# Recognition of Flagellar Protein FliS2 by a Helical Minibinder

Target, flagellar protein FliS2: MMELDLNELNGLSKEELLLMLVDGTVKYTNISKVALLNKDYLKAHNELVRVQNIFTELMVTLDQSVGQWAKDMYKVYEFIKHELVKADINKDIKIIDDILPIVEQIRDTWHEVYNKL

Starting binder, 68 residues: MTLEERITAVARAAEESRDREEAVRLVEEAVELFKEYLLEHPGEPGLKPGAFSPESNTRDNAERLVGR

This is the structural model for those sequences.
């Protein structure tokens, strides 16, 4: 009870968690960019590691047995994760600027898929 | 070529590219094609049956990562 809010556990579907994760990829990537611009390298590192860990969870939860598209999507997530690692090691804002539109497209894609409009 | 075959071709081209800027453009194209594919197949999001279940580490990790 004390470590987890019971209402939060009961209120979040797996789809809602997925959407929160992809929202986080955009949010924390942007925070890391601001941190790099401010030369706050510890904060940039912590936020970039958080985004890398989000992509790990996206990869682990993706069912690659459903088809080739899922295997290809796994590779896309893996590419982005590796680019975030390079951005963190090199403190390289250009890498972040290059991948941020892709991270945003992924966030938007999952929102559109689950909204079914 | 089917949409699924196009995704695979673009994703493999990105993986094989030795030019980072080209790889980034190809991955961006792959994501746009994924969007088109998933919107045409709305019933299956590709999540494992146990993804984010209360018994799984993935739920605990997700909740921690999104602000606890």
């Amino acid at each position: 009870m004390m470590e987890l809010d019971l209402n939060e556990l009961n209120g979040l579907s797996k789809e809602e968690l997925l959407l929160m994760l992809v929202d986080g990829t955009v949010k924390y990537t942007n925070i890391s960019k601001v941190a790099l611009l401010n030369k706050d390298y510890l904060k940039a590192h912590n936020e970039l590691v958080r985004v890398q860990n989000i992509f790990t969870e996206l990869m682990v939860t993706l069912d690659q047995s459903v088809g080739q598209w899922a295997k290809d999507m796994y590779k896309v997530y893996e590419f982005i994760k590796h680019e975030l690692v390079k951005a963190d090691i090199n403190k390289d804002i250009k890498i972040i600027d290059d991948i941020l539109p892709i991270v945003e497209q992924i966030r938007d894609t999952w929102h559109e898929v689950y909204n079914k409009l | 070529m089917t949409l699924e075959e196009r995704i695979t071709a673009v994703a493999r081209a990105a993986e094989e590219s030795r030019d980072r800027e080209e790889a980034v453009r190809l991955v961006e194209e792959a994501v746009e094609l994924f969007k088109e594919y998933l919107l045409e197949h709305p019933g299956e999001p590709g999540l494992k049956p146990g993804a984010f279940s209360p018994e799984s580490n993935t739920r605990d990790n997700a909740e921690r990562l999104v602000g606890r």

No assay was performed, and every structure and effect on binding came from a model.

The binder began with three helices on the site. Helix 1 lay near target Asp72 and Lys75, and helix 2 covered a largely nonpolar surface including target Trp69, Val76, Phe79 and Ile102. A long loop hydrogen-bonded to the target backbone between Val60 and Asp63, and helix 3 rested on target Leu17, Met20 and Leu21.

Each design was built on the baseline, the best sequence up to that point, and compared with it. Residues belong to the binder unless identified as the target's.

## The long loop and its flanking helices

In the prediction, A51V/R59S/V66I made binding weaker, and the starting sequence remained the baseline. Arg59 had hydrogen-bonded to the backbone of target Leu9 and Leu12 and lain against target Leu17, whereas the short serine only grazed target Asn10. Positions 51 and 66 kept their partners, so the missing arginine was a plausible cause, though not an isolated one.

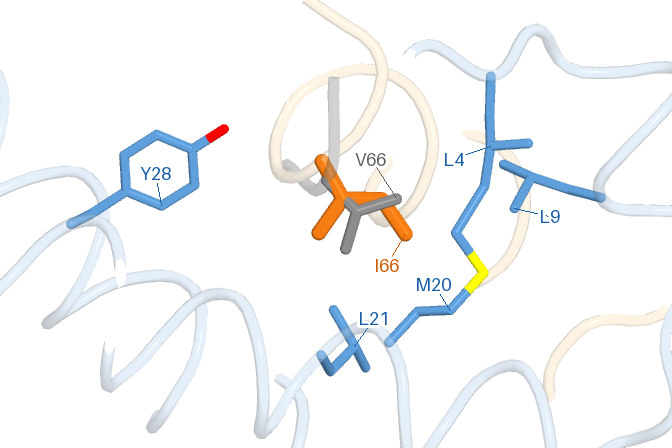
V66I beside target Leu9, Met20, Leu21 and Tyr28, with the old side chain gray, the new one orange and target residues blue. The close-ups each come from a single predicted structure, whose polar contacts are dashed; some don't hold up in repeat predictions, and the text doesn't count them.

Y37F/L47F was predicted to leave affinity as it was, and was not retained. Without its hydroxyl, the ring at position 37 still met target Trp69. Phe47 kept the leucine's contacts with target Lys14 and Leu18 and exchanged target Thr61 for Glu15, apparently an even trade.

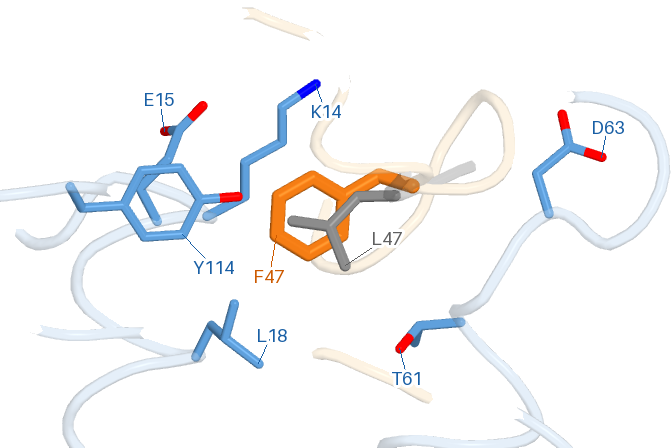
L47F among target Lys14, Glu15, Leu18 and Thr61.

For E44Q/G46F, modelled binding improved, and this design became the baseline. Gly46 had offered only a backbone hydrogen bond to target Asp63. Phenylalanine preserved that bond and set its ring among target Leu18, Trp69, Trp110 and Tyr114. Gln44 also reached target Trp69, where the glutamate had lacked a steady partner. Filling this aromatic-rich pocket probably helped, although the two mutations were not separated here.

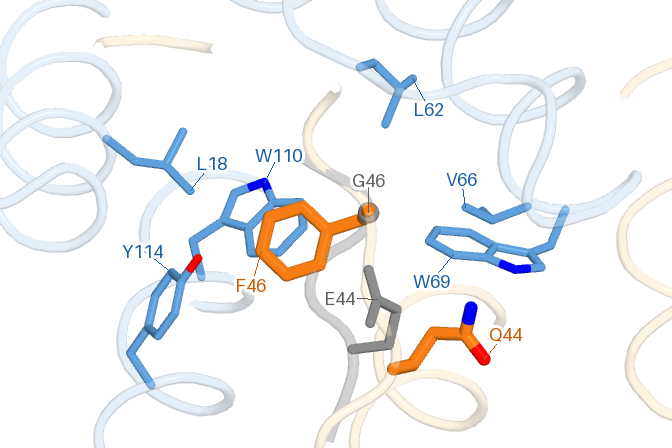
G46F and E44Q with target Leu18, Trp69, Trp110 and Tyr114.

Against the new baseline, the E21Q/V66D variant lost on predicted affinity and was dropped. Position 21 exchanged a salt bridge to target Lys94 for a hydrogen bond to target Asp98. Asp66 left the valine's site on target Met20 and Leu21, pairing instead with target Lys27 and making a backbone hydrogen bond to target Tyr28. A carboxylate is costly to bury, and the new polar contacts may not have repaid the lost packing.

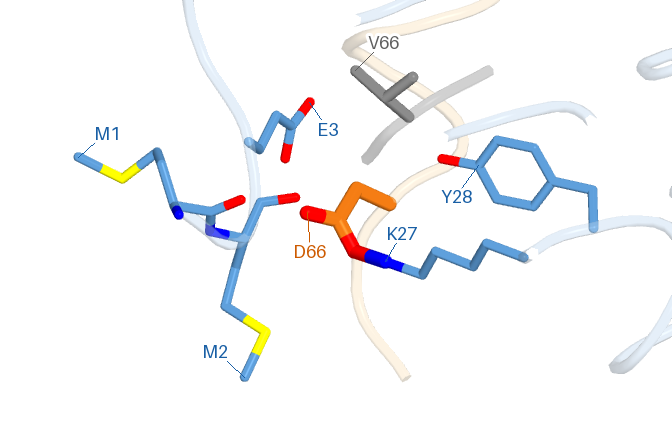
V66D near target Met1, Met2, Glu3, Lys27 and Tyr28, with the old binder superimposed on the new pose.

With the baseline as reference, R20Y/V27I/F46G lowered computed affinity. Restoring glycine emptied the aromatic pocket while sparing the backbone bond, consistent with a useful role for the ring. However, Tyr20 also gave up the arginine's salt bridges to target Glu83 and Asp98, though it still touched both and hydrogen-bonded to the former. Ile27 kept the valine's partners. None of these mutations went forward.

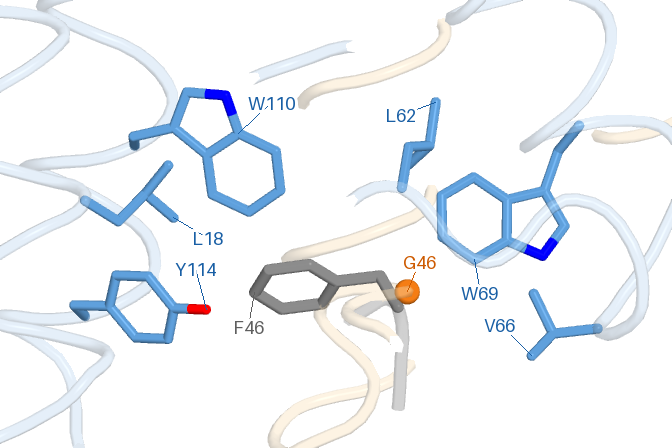
F46G amid target Leu18, Trp69, Trp110 and Tyr114.

According to the model, K35P/A51K/V66A made binding far weaker, and it was discarded. Pro35 still touched target Thr109 but lost the lysine's salt bridge to target Glu112. Having no amide hydrogen, proline may also have disturbed helix 2. Lys51 and Ala66 kept their neighbours, although alanine offered less nonpolar surface, and any of the three could have contributed.

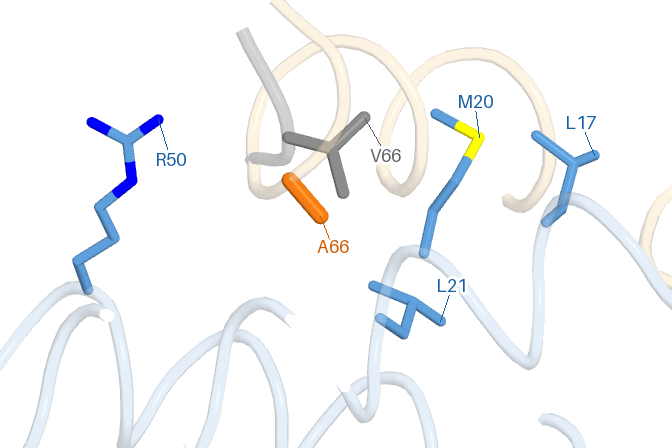
V66A facing target Leu17, Met20, Leu21 and Arg50.

## Helices 1 and 2 along the target surface

E15L/R20E/Y37L was predicted to weaken affinity and was set aside. Leu15 replaced a salt bridge to target Lys75 with packing against that residue and target Phe79. The charge reversal at position 20 gained a bridge to target Lys86, but lost both of the arginine's and put an acid close to target Glu83. Leu37 still met target Trp69. Poorer charge matching was a reasonable, if unproven, explanation.

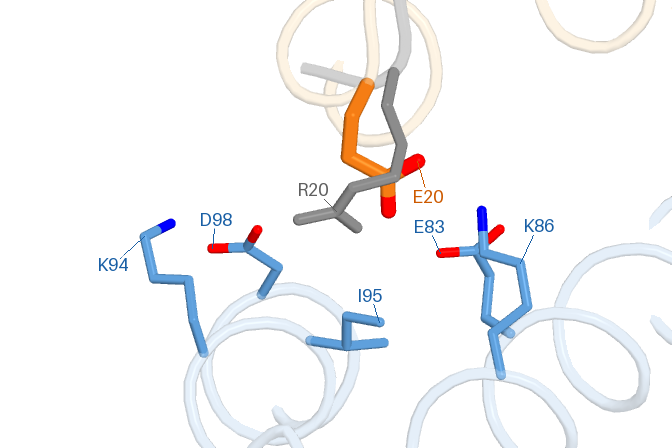
R20E near target Glu83, Lys86, Lys94 and Asp98.

For A11S/E28D/Y37L, computed binding deteriorated, and the baseline stood. Ser11, Asp28 and Leu37 stayed against target Asp72, Ile102 and Trp69, respectively. Position 28 lost a backbone hydrogen bond to target Gln105, while Gln44 parted from target Trp69 and Phe46 from target Leu18. These modest shifts identified no clear cause, though Y37L had now appeared in two unfavorable designs.

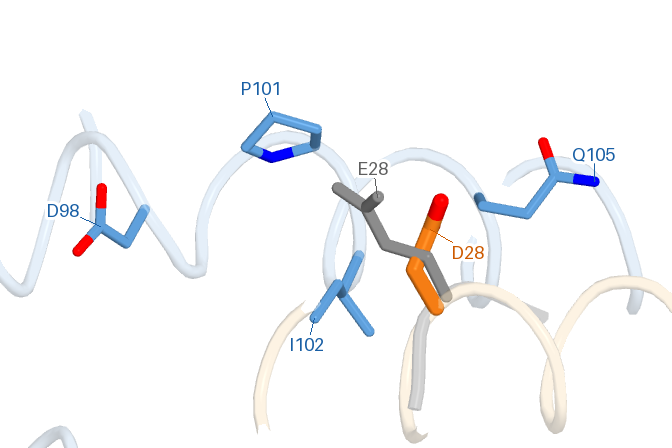
E28D beside target Asp98, Pro101, Ile102 and Gln105.

The E28W/L38A variant tied with the baseline on predicted affinity and was not adopted. Trp28 kept the glutamate's contacts and added packing against target Gln105. Ala38 scarcely reached target Val113, whereas leucine had touched it along with target Trp69 and Trp110. A gain may have offset a loss, or neither mutation mattered much.

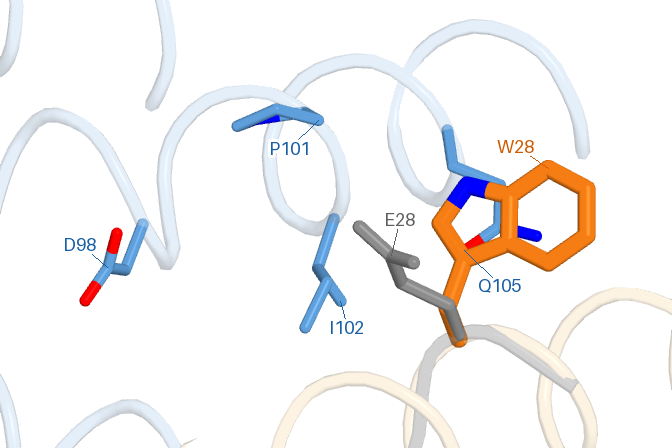
E28W with target Asp98, Pro101, Ile102 and Gln105.

E15A/E28R/Y37F kept modelled affinity at the baseline level and was likewise left behind. Ala15 lost the salt bridge to target Lys75, Arg28 made the same contacts as glutamate despite its opposite charge, and Phe37 stayed on target Trp69. Neither acidic side chain therefore appeared essential.

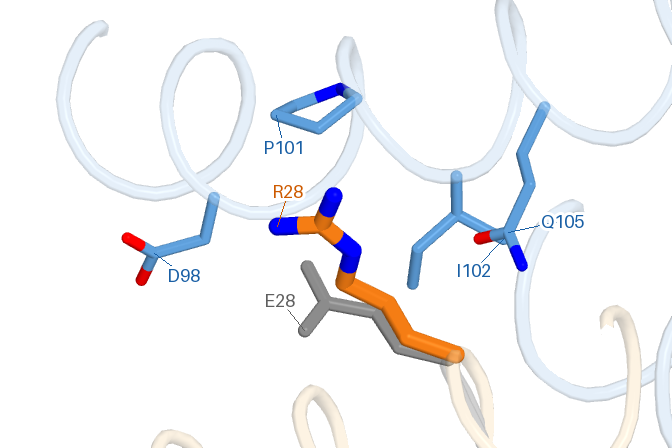
E28R facing target Asp98, Pro101, Ile102 and Gln105.

## Around target Leu21 and the middle of helix 2

In the prediction, E32A/V66I made no appreciable difference to binding, so the baseline was kept. Position 32 only brushed target Gln105 as either residue. Ile66 covered target Met20 and Leu21 as valine had, adding a backbone hydrogen bond to target Tyr28. Its tolerance here suggested that A51V or R59S lay behind the first design's decline.

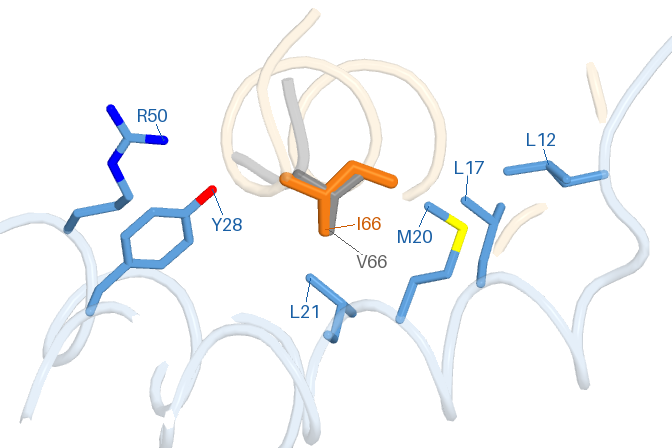
V66I among target Leu17, Met20, Leu21 and Tyr28.

K35R/F52I was computed to weaken affinity and was rejected. Arg35 preserved the lysine's contact with target Thr109 and its bridge to target Glu112. Phe52 had spanned target Lys14, Leu17, Leu21 and Thr61, but the shorter, branched isoleucine no longer reached target Leu21, making it the likelier cause.

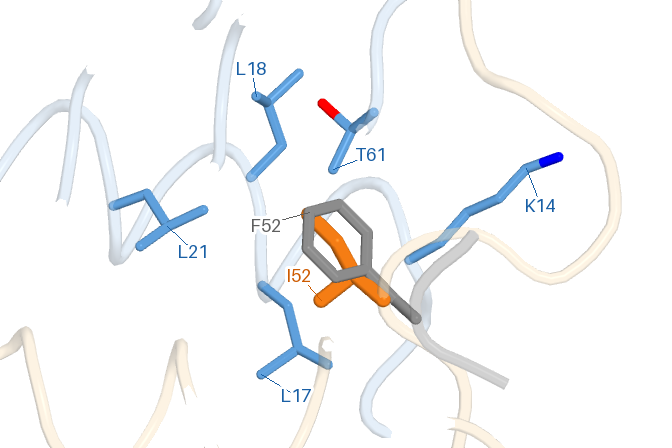
F52I with target Lys14, Leu17, Leu21 and Thr61.

For K35Q/L65I, predicted binding deteriorated relative to the baseline, which again stood. Gln35 exchanged the salt bridge to target Glu112 for a hydrogen bond to target Gln105. Ile65 retained the leucine's contacts with target Arg50, Asn53 and Ile54. The cost could have come from the lost charge, or from placing a β-branched residue in helix 3.

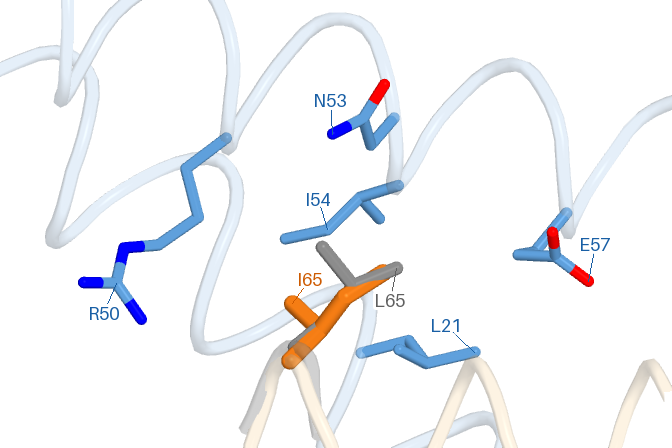
L65I beside target Arg50, Asn53, Ile54 and Glu57.

Against the baseline, the E32A/F52M variant lost on modelled affinity and went no further. Ala32 remained at the fringe of target Gln105, while methionine, like isoleucine, failed to contact target Leu21. Since E32A had been tolerated earlier, position 52 seemed to need the broad, rigid ring as well as hydrophobicity.

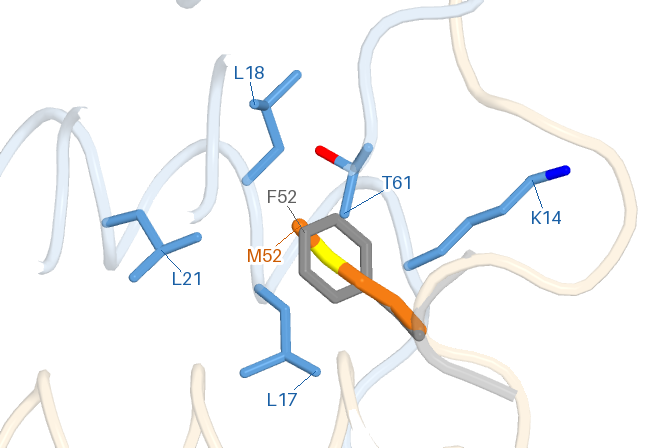
F52M amid target Lys14, Leu17, Leu21 and Thr61.

Compared with the baseline, F34L/K35R/V66L raised predicted affinity, and all three mutations were carried forward. Leu66 kept target Met20 and Leu21 and extended to target Leu9. Leu34 remained on target Met73 but left target Asp72 and Val76 for Trp69, while Val31 took up contact with target Val76. Arg35 now lay against target Glu112 as well as pairing with its charge. A closer nonpolar fit was a plausible explanation, but no single mutation could be credited.

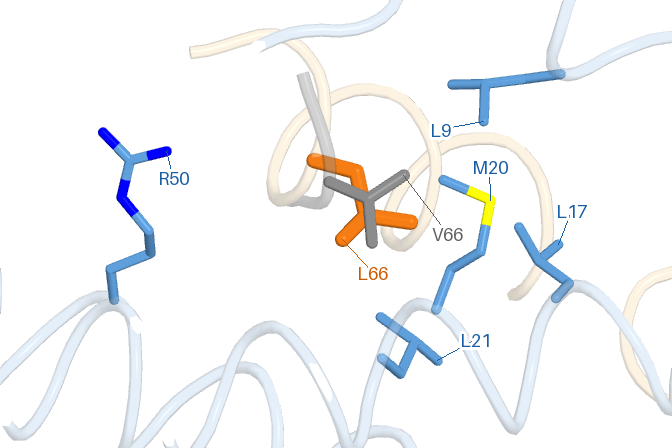
V66L with target Leu9, Leu17, Met20 and Leu21.

## The rims near target Trp69 and Thr61

E32L/Q44V was predicted to leave affinity essentially unchanged and was not kept. Leu32 rested against target Gln105, which glutamate had only skimmed. Val44 stayed on target Trp69 but lost the glutamine's hydrogen bond to it. That bond was perhaps worth little, or was balanced by the added packing.

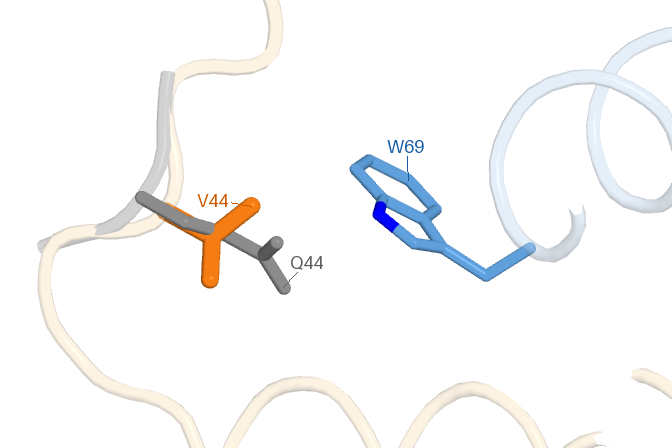
Q44V next to target Trp69.

For I7Y/A51H, computed binding deteriorated sharply, leaving the baseline in place. Tyr7 kept the isoleucine's contact with target Asp72, hydrogen-bonded to its backbone and reached target Trp69. His51 lost the alanine's contact with target Thr61 and found no steady replacement. Elsewhere, Arg35, Leu39 and Phe46 lost packing against target Glu112, Lys116 and Glu15, respectively. The bulkier residues may have shifted the binder, but the contacts did not fully explain so large a decline.

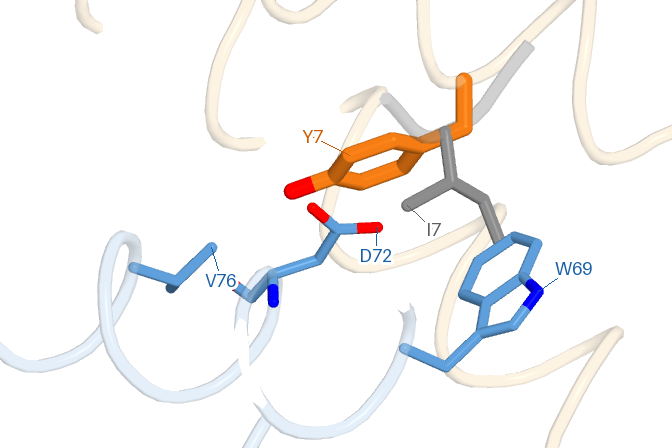
I7Y beside target Trp69, Asp72 and Val76.

## The interface as a whole

The best design combined E44Q/G46F with F34L/K35R/V66L. It was predicted to bind far better than the starting sequence, and its interface was modelled with confidence.

Final binder: MTLEERITAVARAAEESRDREEAVRLVEEAVELLREYLLEHPGQPFLKPGAFSPESNTRDNAERLLGR

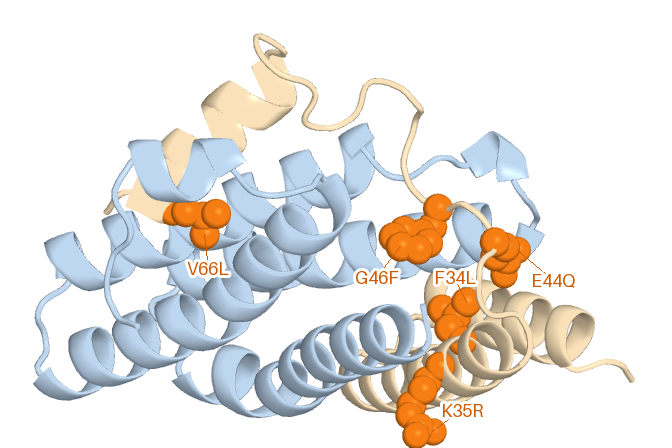
The whole final complex, with the target pale blue, the binder pale orange and side chains that differ from the start as orange spheres.

The predictions favored a loop that hydrogen-bonded to the target backbone through positions 46 and 48 and carried two aromatic anchors: Phe46 against target Leu18, Trp69 and Trp110, and Phe52 reaching target Leu21. On helix 3, they favored a sizeable aliphatic residue at 66, leucine in the best design, with Leu65 and the backbone-binding Arg59 retained. On helix 2, the preferred combination had Leu34 on nonpolar surface and positive charges at 20 and 35, facing target Glu83, Asp98 and Glu112. Positions 15, 28, 32 and 44 appeared more permissive, and 37 accepted tyrosine or phenylalanine.

The predictions argued against removing either loop ring, placing an acid at 20 or 66, or putting proline in helix 2. Every design that enlarged Ala51 or put leucine at 37 also fared worse, as did the one with tyrosine at 7. Because the mutations always came in groups, each single-position preference remained an inference.